The target was a BrnT family toxin from Cyanophyceae.

Target sequence: MYVYTNNVDVVWDPEKARLNLKKHGVRFSDAETVLFDPNALTREDMDSEGEQRFVTVGMDAGDHILVVVYTYRGEYIRLISARSATKREISSRRLSKRRTGSTGML

Starting minibinder sequence: SDAEYRAGARAIRETFAADPAQGMNDALVVIHQLNRSGGASEEQLAALKRLLDRLVEESEREWRRRNGLPQ

Predicted complex (target, then binder):
């Protein structure tokens, strides 16, 4: 019997996940939780072949701020890379998000 | 419930219209939260996923147009 979920499936290449952990110290299993952070900031990006990618800066379940790059194709989100946000990125995100929680008051 | 489902679908459409990248993030959050809470039926969750697929496809065509890429 399958345990069926109707969440959007998040997948990745296991070898890329291992390389990402070695390079950046970030597990893709932790990075995927960033995609569900309601306070995350997301922008569009383009890969070398002109295909759309998404870059999300947000908090994982362990309270680390990560930068996660992924694609969406039909049924799947595919994680491409994940790393810790830099000090500059954290400061820039904090300034942007400072208004989101109370921003409707402007 | 039907109210939660309709509110989720409306939020996803509105955010995509304003900012497709944020719309992607908002859609993932909405579907995740409704799935966890049981606030949407299996049929309603499937409908939200189909809505997301359509919106992403439309957004990608627009994005390609903005960047001078073939359709």
């Amino acid at each position: 019997m399958y345990v069926y979920t109707n969440n959007v499936d998040v997948v990745w290449d296991p070898e890329k996940a291992r390389l990402n952990l070695k390079k950046h110290g970030v597990r893709f299993s932790d990075a995927e939780t960033v995609l569900f952070d309601p306070n995350a900031l997301t922008r569009e990006d383009m890969d070398s072949e002109g295909e759309q990618r998404f870059v999300t800066v947000g908090m994982d379940a362990g309270d680390h701020i990560l930068v996660v790059v992924y694609t969406y194709r039909g049924e799947y989100i595919r994680l491409i890379s994940a790393r810790s946000a830099t000090k500059r990125e954290i400061s820039s995100r904090r300034l942007s998000k400072r208004r989101t929680g109370s921003t409707g008051m402007l | 419930s039907d109210a939660e489902y309709r509110a989720g679908a409306r939020a996803i459409r509105e955010t995509f219209a304003a900012d497709p990248a944020q719309g992607m993030n908002d859609a993932l959050v909405v579907i995740h939260q409704l799935n966890r809470s049981g606030g949407a039926s299996e049929e309603q969750l499937a409908a939200l996923k189909r809505l997301l697929d359509r919106l992403v496809e439309e957004s990608e065509r627009e994005w390609r147009r903005r960047n001078g890429l073939p359709q």

All structures and effects described here were predicted rather than measured, and real binding may differ.

## Step 1: Asn25Met

Asn25, in the binder's second helix, lightly brushed the target's Leu35, Asp37, Ala40 and Thr42. The prediction was that if it became methionine, the binder would bind far worse. The binder adopted a different pose, with Met25 against target Val55 and Val67. The longer, nonpolar side chain may have fitted poorly where the small amide sat. The starting design remained the incumbent, the best design so far.

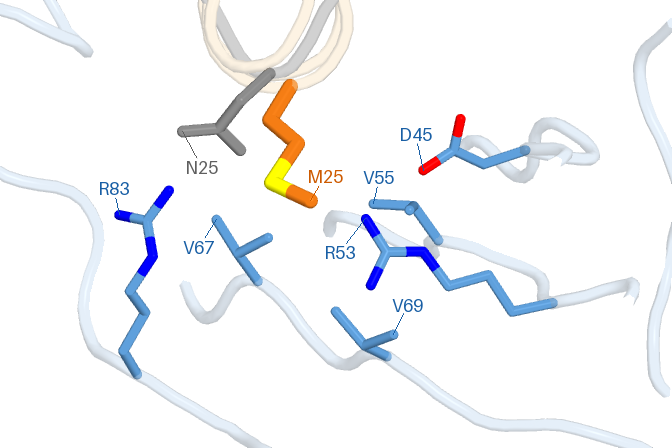
Asn25Met with the old binder overlaid on the new pose, showing the old side chain in gray, the new one in orange and target residues, including Val55 and Val67, in blue. Each close-up shows one of several predicted models, with close polar atoms joined by dashes; the text counts only contacts that most of the models share.

## Step 2: Glu42Arg

Glu42, in the binder's third helix, rested against target Tyr4. Relative to the incumbent, Glu42Arg was predicted to bind about the same, and it was not kept. The arginine only grazed target Asn6, suggesting that neither the charge here nor the tyrosine contact mattered much.

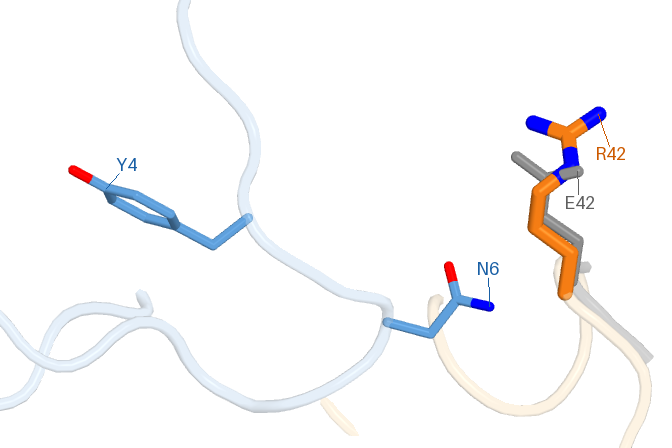
Glu42Arg beside target Tyr4 and Asn6.

## Step 3: His32Glu

In helix 2, the binder's His32 hydrogen-bonded to target Asn7 and lay against target Phe36. In the His32Glu variant, the computed hold on the target was far weaker, and the mutation was dropped. The binder could not be placed reliably, so there were no new contacts to interpret. Trading a ring for a negative charge beside a phenylalanine was a plausible cause.

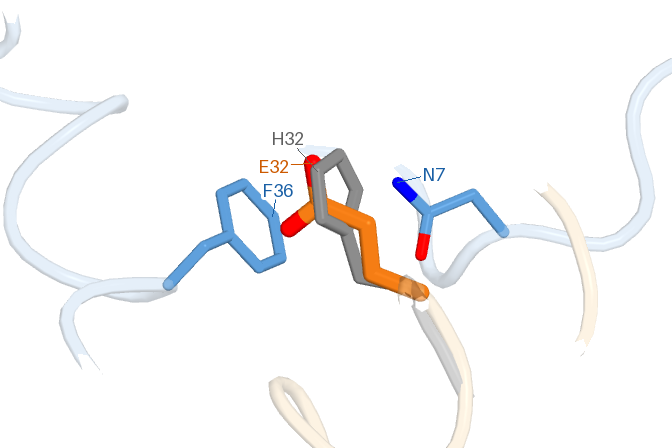
His32Glu overlaid on the earlier design's pose, with target Asn7 and Phe36.

## Step 4: Leu45Ala

The binder's Leu45, in helix 3, had no consistent contact with the target. The modeled complex suggested that shortening it to alanine left binding essentially unchanged, so the incumbent stood. Ala45 touched target Asn6. Elsewhere, binder Asp53 came near target Glu75 while binder Glu60 moved away from target Glu51, perhaps exchanging one repulsion for another.

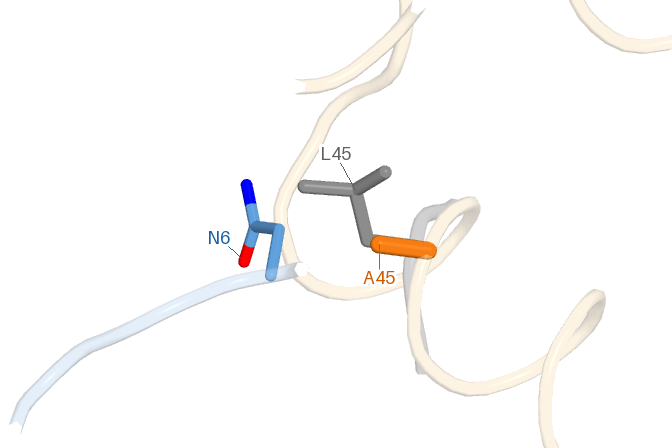
Leu45Ala next to target Asn6.

## Step 5: Asp26Leu

Asp26 sat in the binder's helix 2 without a steady partner on the target. Asp26Leu was flagged as a predicted affinity gain, and the variant became the incumbent. Leu26 had no steady partner either, so direct contact did not explain the result. Binder His32 now leaned on target Asn7, and binder Glu60 was no longer close to target Glu51. Leucine may have stabilized the helix, or removing a negative charge may have suited a site with several acidic residues.

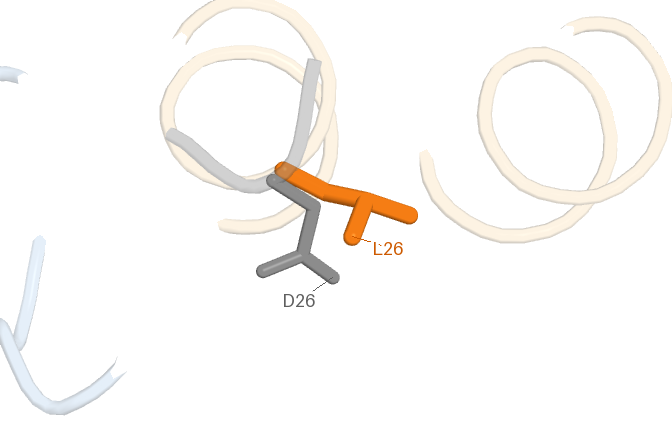
Asp26Leu, with no target residue close enough to draw.

## Step 6: Leu28Trp

From helix 2, the binder's Leu28 nestled among target Val8, Phe36, Tyr70 and Ile77. If tryptophan took its place, the binder was expected to bind far worse, so leucine stayed. Trp28 kept target Val8 and Ile77 and reached Leu35, but lost Phe36 and Tyr70. Hydrogen bonds from binder His32 to target Asn7 and from binder Asp53 to the target's Glu75 backbone also disappeared. The indole was probably too bulky for this hydrophobic patch and displaced its neighbors.

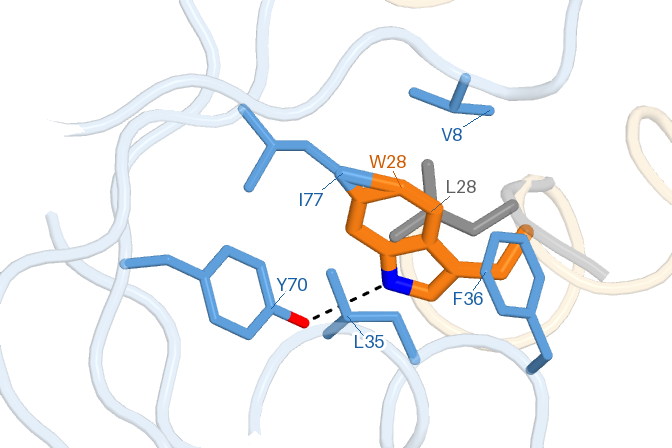
Leu28Trp among target Val8, Leu35, Phe36, Tyr70 and Ile77.

## Step 7: His32Phe

The binder's His32 still touched target Phe36 and Asn7, hydrogen-bonding to the latter. Compared with the incumbent, His32Phe had about the same predicted binding and was not adopted. Phe32 touched both residues without the hydrogen bond, while binder Lys49 gained one to the backbone of target Asn6. Read alongside His32Glu, this suggested that a ring against Phe36 mattered more than the histidine's hydrogen bond.

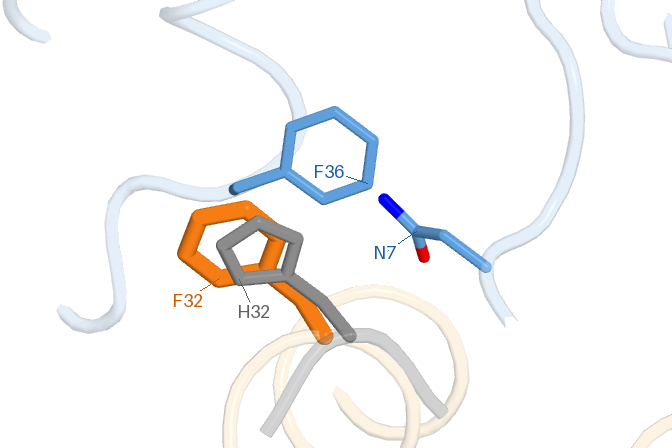
His32Phe with target Asn7 and Phe36.

## Step 8: Ala21Gln

Ala21, early in the binder's helix 2, sat against target Thr42 and Arg43. In the Ala21Gln variant, the predicted hold was weaker, and alanine was retained. Gln21 contacted target Arg43 and Glu44 and hydrogen-bonded to the Glu44 backbone, but it left Thr42, and binder Asn35 no longer nestled against target Asn6. Even a new salt bridge from binder Lys49 to target Asp9 did not compensate. A small side chain here probably let the helix seat more closely.

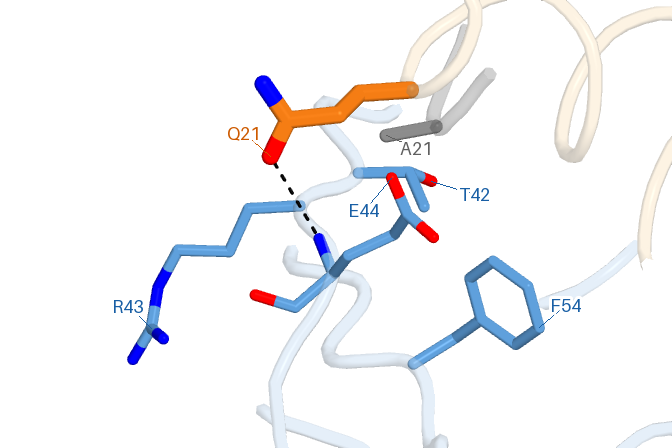
Ala21Gln near target Thr42, Arg43, Glu44 and Phe54.

## Step 9: Asn67Met

Near the end of helix 3, the binder's Asn67 just reached target Met46. The modeled complex indicated that Asn67Met made little difference to binding, and it was set aside. Met67 found no lasting contact, although binder Asn35 picked up one with target Asn7. The position was probably too peripheral to benefit from a greasier side chain.

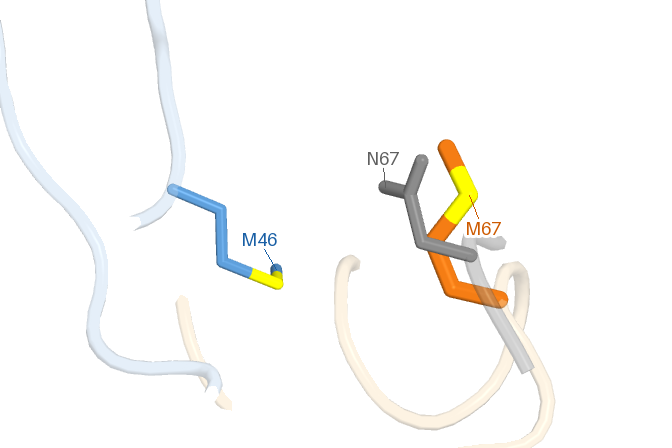
Asn67Met and target Met46.

## Step 10: Asn35Arg

The binder's Asn35, in helix 2, lay against target Asn6 and hydrogen-bonded to its backbone. Asn35Arg was flagged as making no clear change in predicted affinity, so the incumbent stayed. Arg35 rested on target Asn7 instead, and binder His32 lost its contact with that residue. Binder Trp63 meanwhile gained target Glu51 and Gln52, so gains and losses may have canceled.

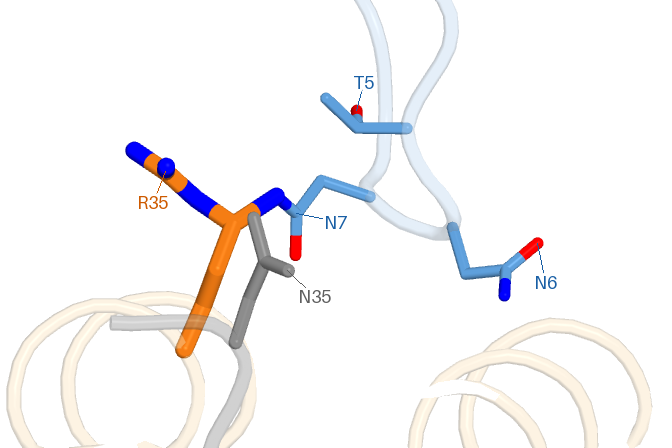
Asn35Arg alongside target Thr5, Asn6 and Asn7.

## Step 11: Met24Phe

Met24, in the binder's helix 2, pressed into an aromatic cluster of target Phe54, Tyr70 and Tyr72. If it became phenylalanine, the binder was predicted to bind worse, and the mutation was rejected. Phe24 kept those partners and added target Ile77, but hydrogen bonds from binder Asn35 to the target's Asn6 backbone and from the binder's Lys49 backbone to target Tyr72 were lost. The rigid ring may have made room for itself at the expense of the surrounding fit.

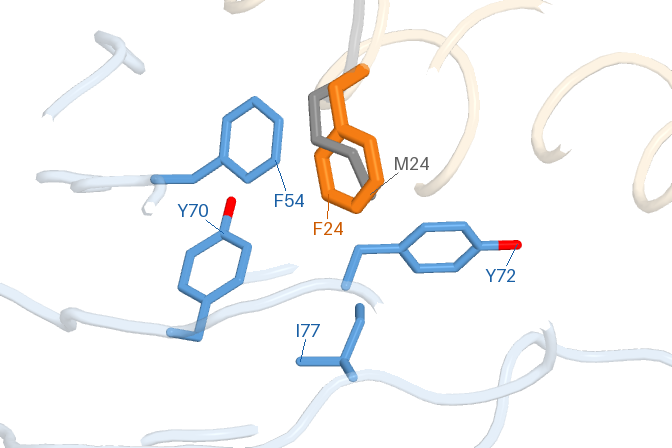
Met24Phe among target Phe54, Tyr70, Tyr72 and Ile77.

## Step 12: Asn67Leu

The binder's Asn67, with its glancing contact to target Met46, was next changed to leucine. Relative to the incumbent, computed binding was about the same, and asparagine remained. Leu67 did settle against Met46, while binder Val56 gained target Phe54 and binder Trp63 gained target Gln52. As with methionine, hydrophobic surface at this edge seemed to be worth little.

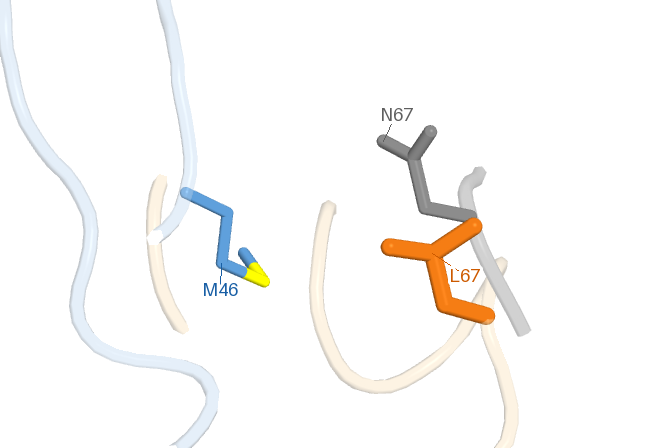
Asn67Leu beside target Met46.

## Step 13: Ala46Ile

Ala46, in the binder's helix 3, made no regular contact with the target. In the Ala46Ile variant, the modeled hold was essentially unchanged, and the mutation was not carried forward. Ile46 made none either, which probably explained the tolerance. At target Glu75, a salt bridge from binder Arg50 appeared as the hydrogen bond from binder Asp53 to its backbone vanished.

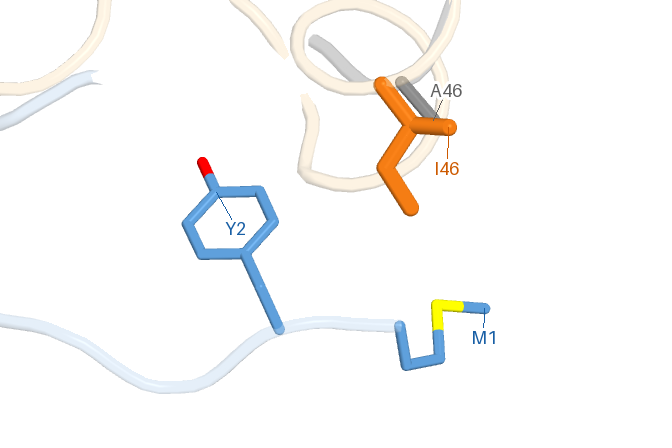
Ala46Ile with target Met1 and Tyr2.

## Step 14: Met24Leu

The binder's Met24, still against target Phe54, Tyr70 and Tyr72, was replaced by leucine. The modeled complex suggested that Met24Leu tightened binding, and this variant, which also carried Asp26Leu, became the incumbent. Leu24 kept Phe54 and Tyr72 but gave up Tyr70. Binder Ala21 now reached target Phe54, and binder Asn25 met target Thr42 and hydrogen-bonded to the backbone of target Leu35, although hydrogen bonds to the target's Asn6 and Asn7 backbone were lost. Shorter than methionine and smaller than phenylalanine, leucine probably let this end of helix 2 settle closer.

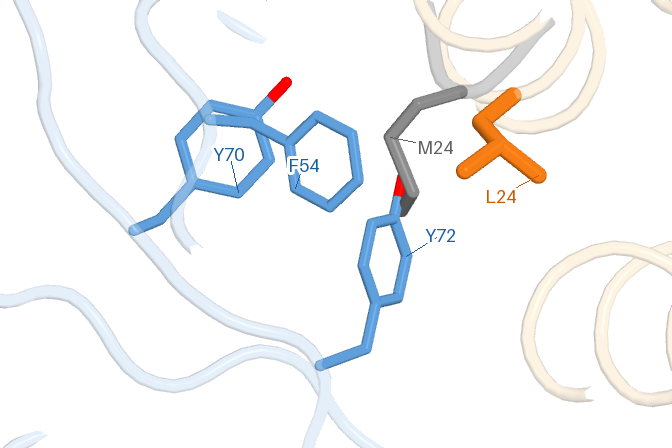
Met24Leu with target Phe54, Tyr70 and Tyr72.

## Step 15: Ile31Leu

In helix 2, the binder's Ile31 leaned on target Val8. Ile31Leu was flagged as roughly neutral for predicted affinity and was not kept. Leu31 only skimmed target Asn6 and Val8, suggesting that close packing at this position contributed little.

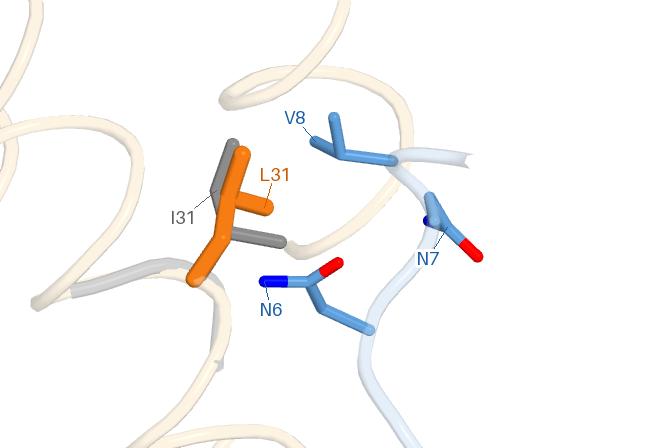
Ile31Leu near target Asn6, Asn7 and Val8.

## Step 16: Asn25Trp

The binder's Asn25 now touched target Thr42 and hydrogen-bonded to the target's Leu35 backbone. If tryptophan replaced it, binding was expected to be far worse, so the incumbent stood. Trp25 retained both interactions and added target Pro38 and Ala40, but the pose shifted. Binder Ala21, Leu28 and Val29 came away from target Thr42, Phe36 and Pro38, respectively. Together with Asn25Met, this suggested that a larger side chain could not fit here without moving the binder.

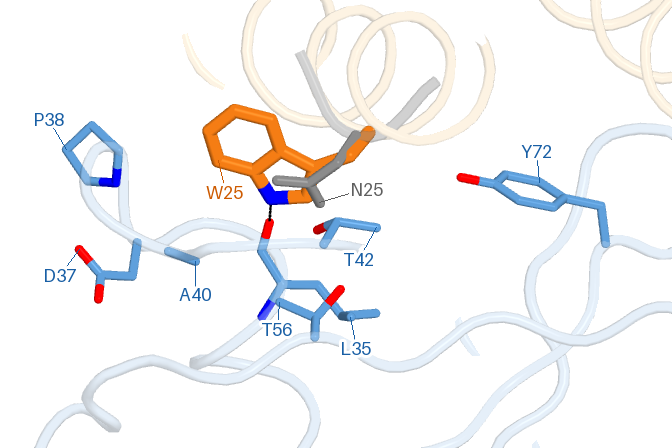
Asn25Trp with target residues including Leu35, Pro38, Ala40 and Thr42.

## Step 17: Gln22Met

Gln22, in the binder's helix 2, hydrogen-bonded to the backbone of target Thr42. Against the incumbent, Gln22Met was predicted to bind about equally well, and glutamine stayed. Met22 lay along target Leu41 and Thr42, while binder Lys49 lost its hydrogen bond to the target's Glu75 backbone. The new packing may have roughly repaid the lost polar contacts.

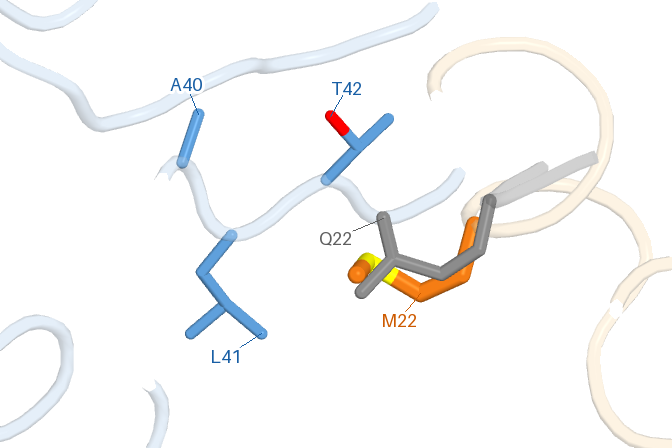
Gln22Met beside target Ala40, Leu41 and Thr42.

## Step 18: Asp19Asn

The binder's Asp19, in the loop before helix 2, had no persistent target contact. In the Asp19Asn variant, the computed hold was about the same, and the mutation was left out. Asn19 also stayed clear of the target, though binder Asn35 gained a hydrogen bond to target Asn7. Removing a negative charge was apparently not enough to help at this position.

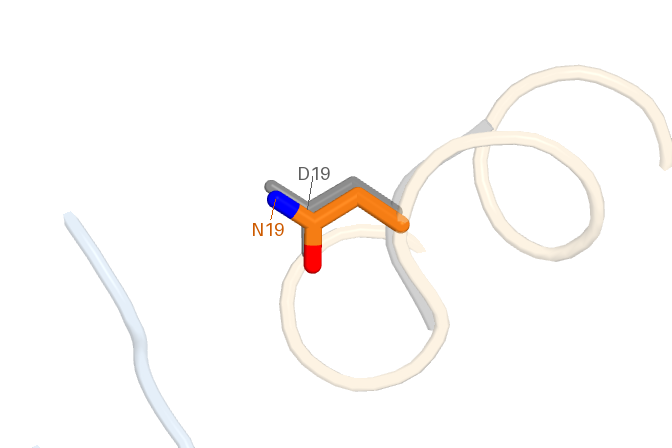
Asp19Asn, with no target residue near enough to show.

## The final design

The best design overall was the incumbent from step 14, Asp26Leu+Met24Leu. It was predicted to bind far better than the starting design, and its interface was modeled with confidence.

Final sequence: SDAEYRAGARAIRETFAADPAQGLNLALVVIHQLNRSGGASEEQLAALKRLLDRLVEESEREWRRRNGLPQ

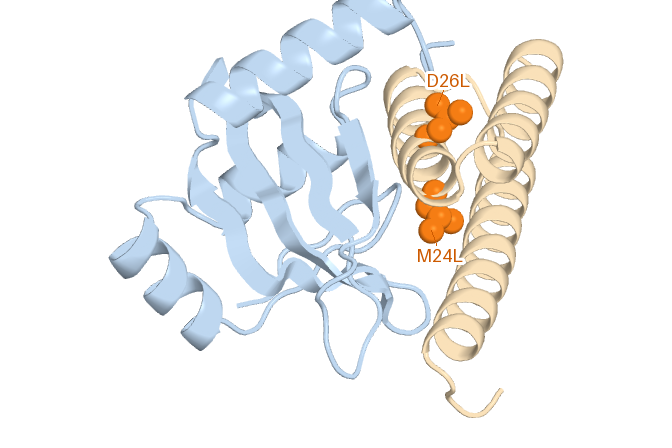
The whole final complex, with the target in pale blue, the binder in pale orange and the Asp26Leu+Met24Leu side chains as orange spheres.

The predictions favored a binder whose helix 2 sat closely on the target through side chains of modest size. These were alanine at 21 against target Thr42, Arg43 and Phe54; leucine at 24 against target Phe54 and Tyr72; asparagine at 25, bonded to the target's Leu35 backbone; and leucine at 28 against target Val8, Phe36 and Ile77. Position 32 suited a ring, either histidine or phenylalanine, against target Phe36. Leucine was preferred to aspartate at 26 despite making no steady contact.

Binder Val29, Val56 and Trp63 added packing, and Arg66 formed a salt bridge with target Glu44, but their importance went untested. Binder positions 19, 22, 31, 35, 42, 45, 46 and 67 tolerated the mutations tried without benefit. The predictions argued against glutamate at 32 and against larger side chains at 21, 24, 25 and 28, where new local contacts came with a poorer overall fit.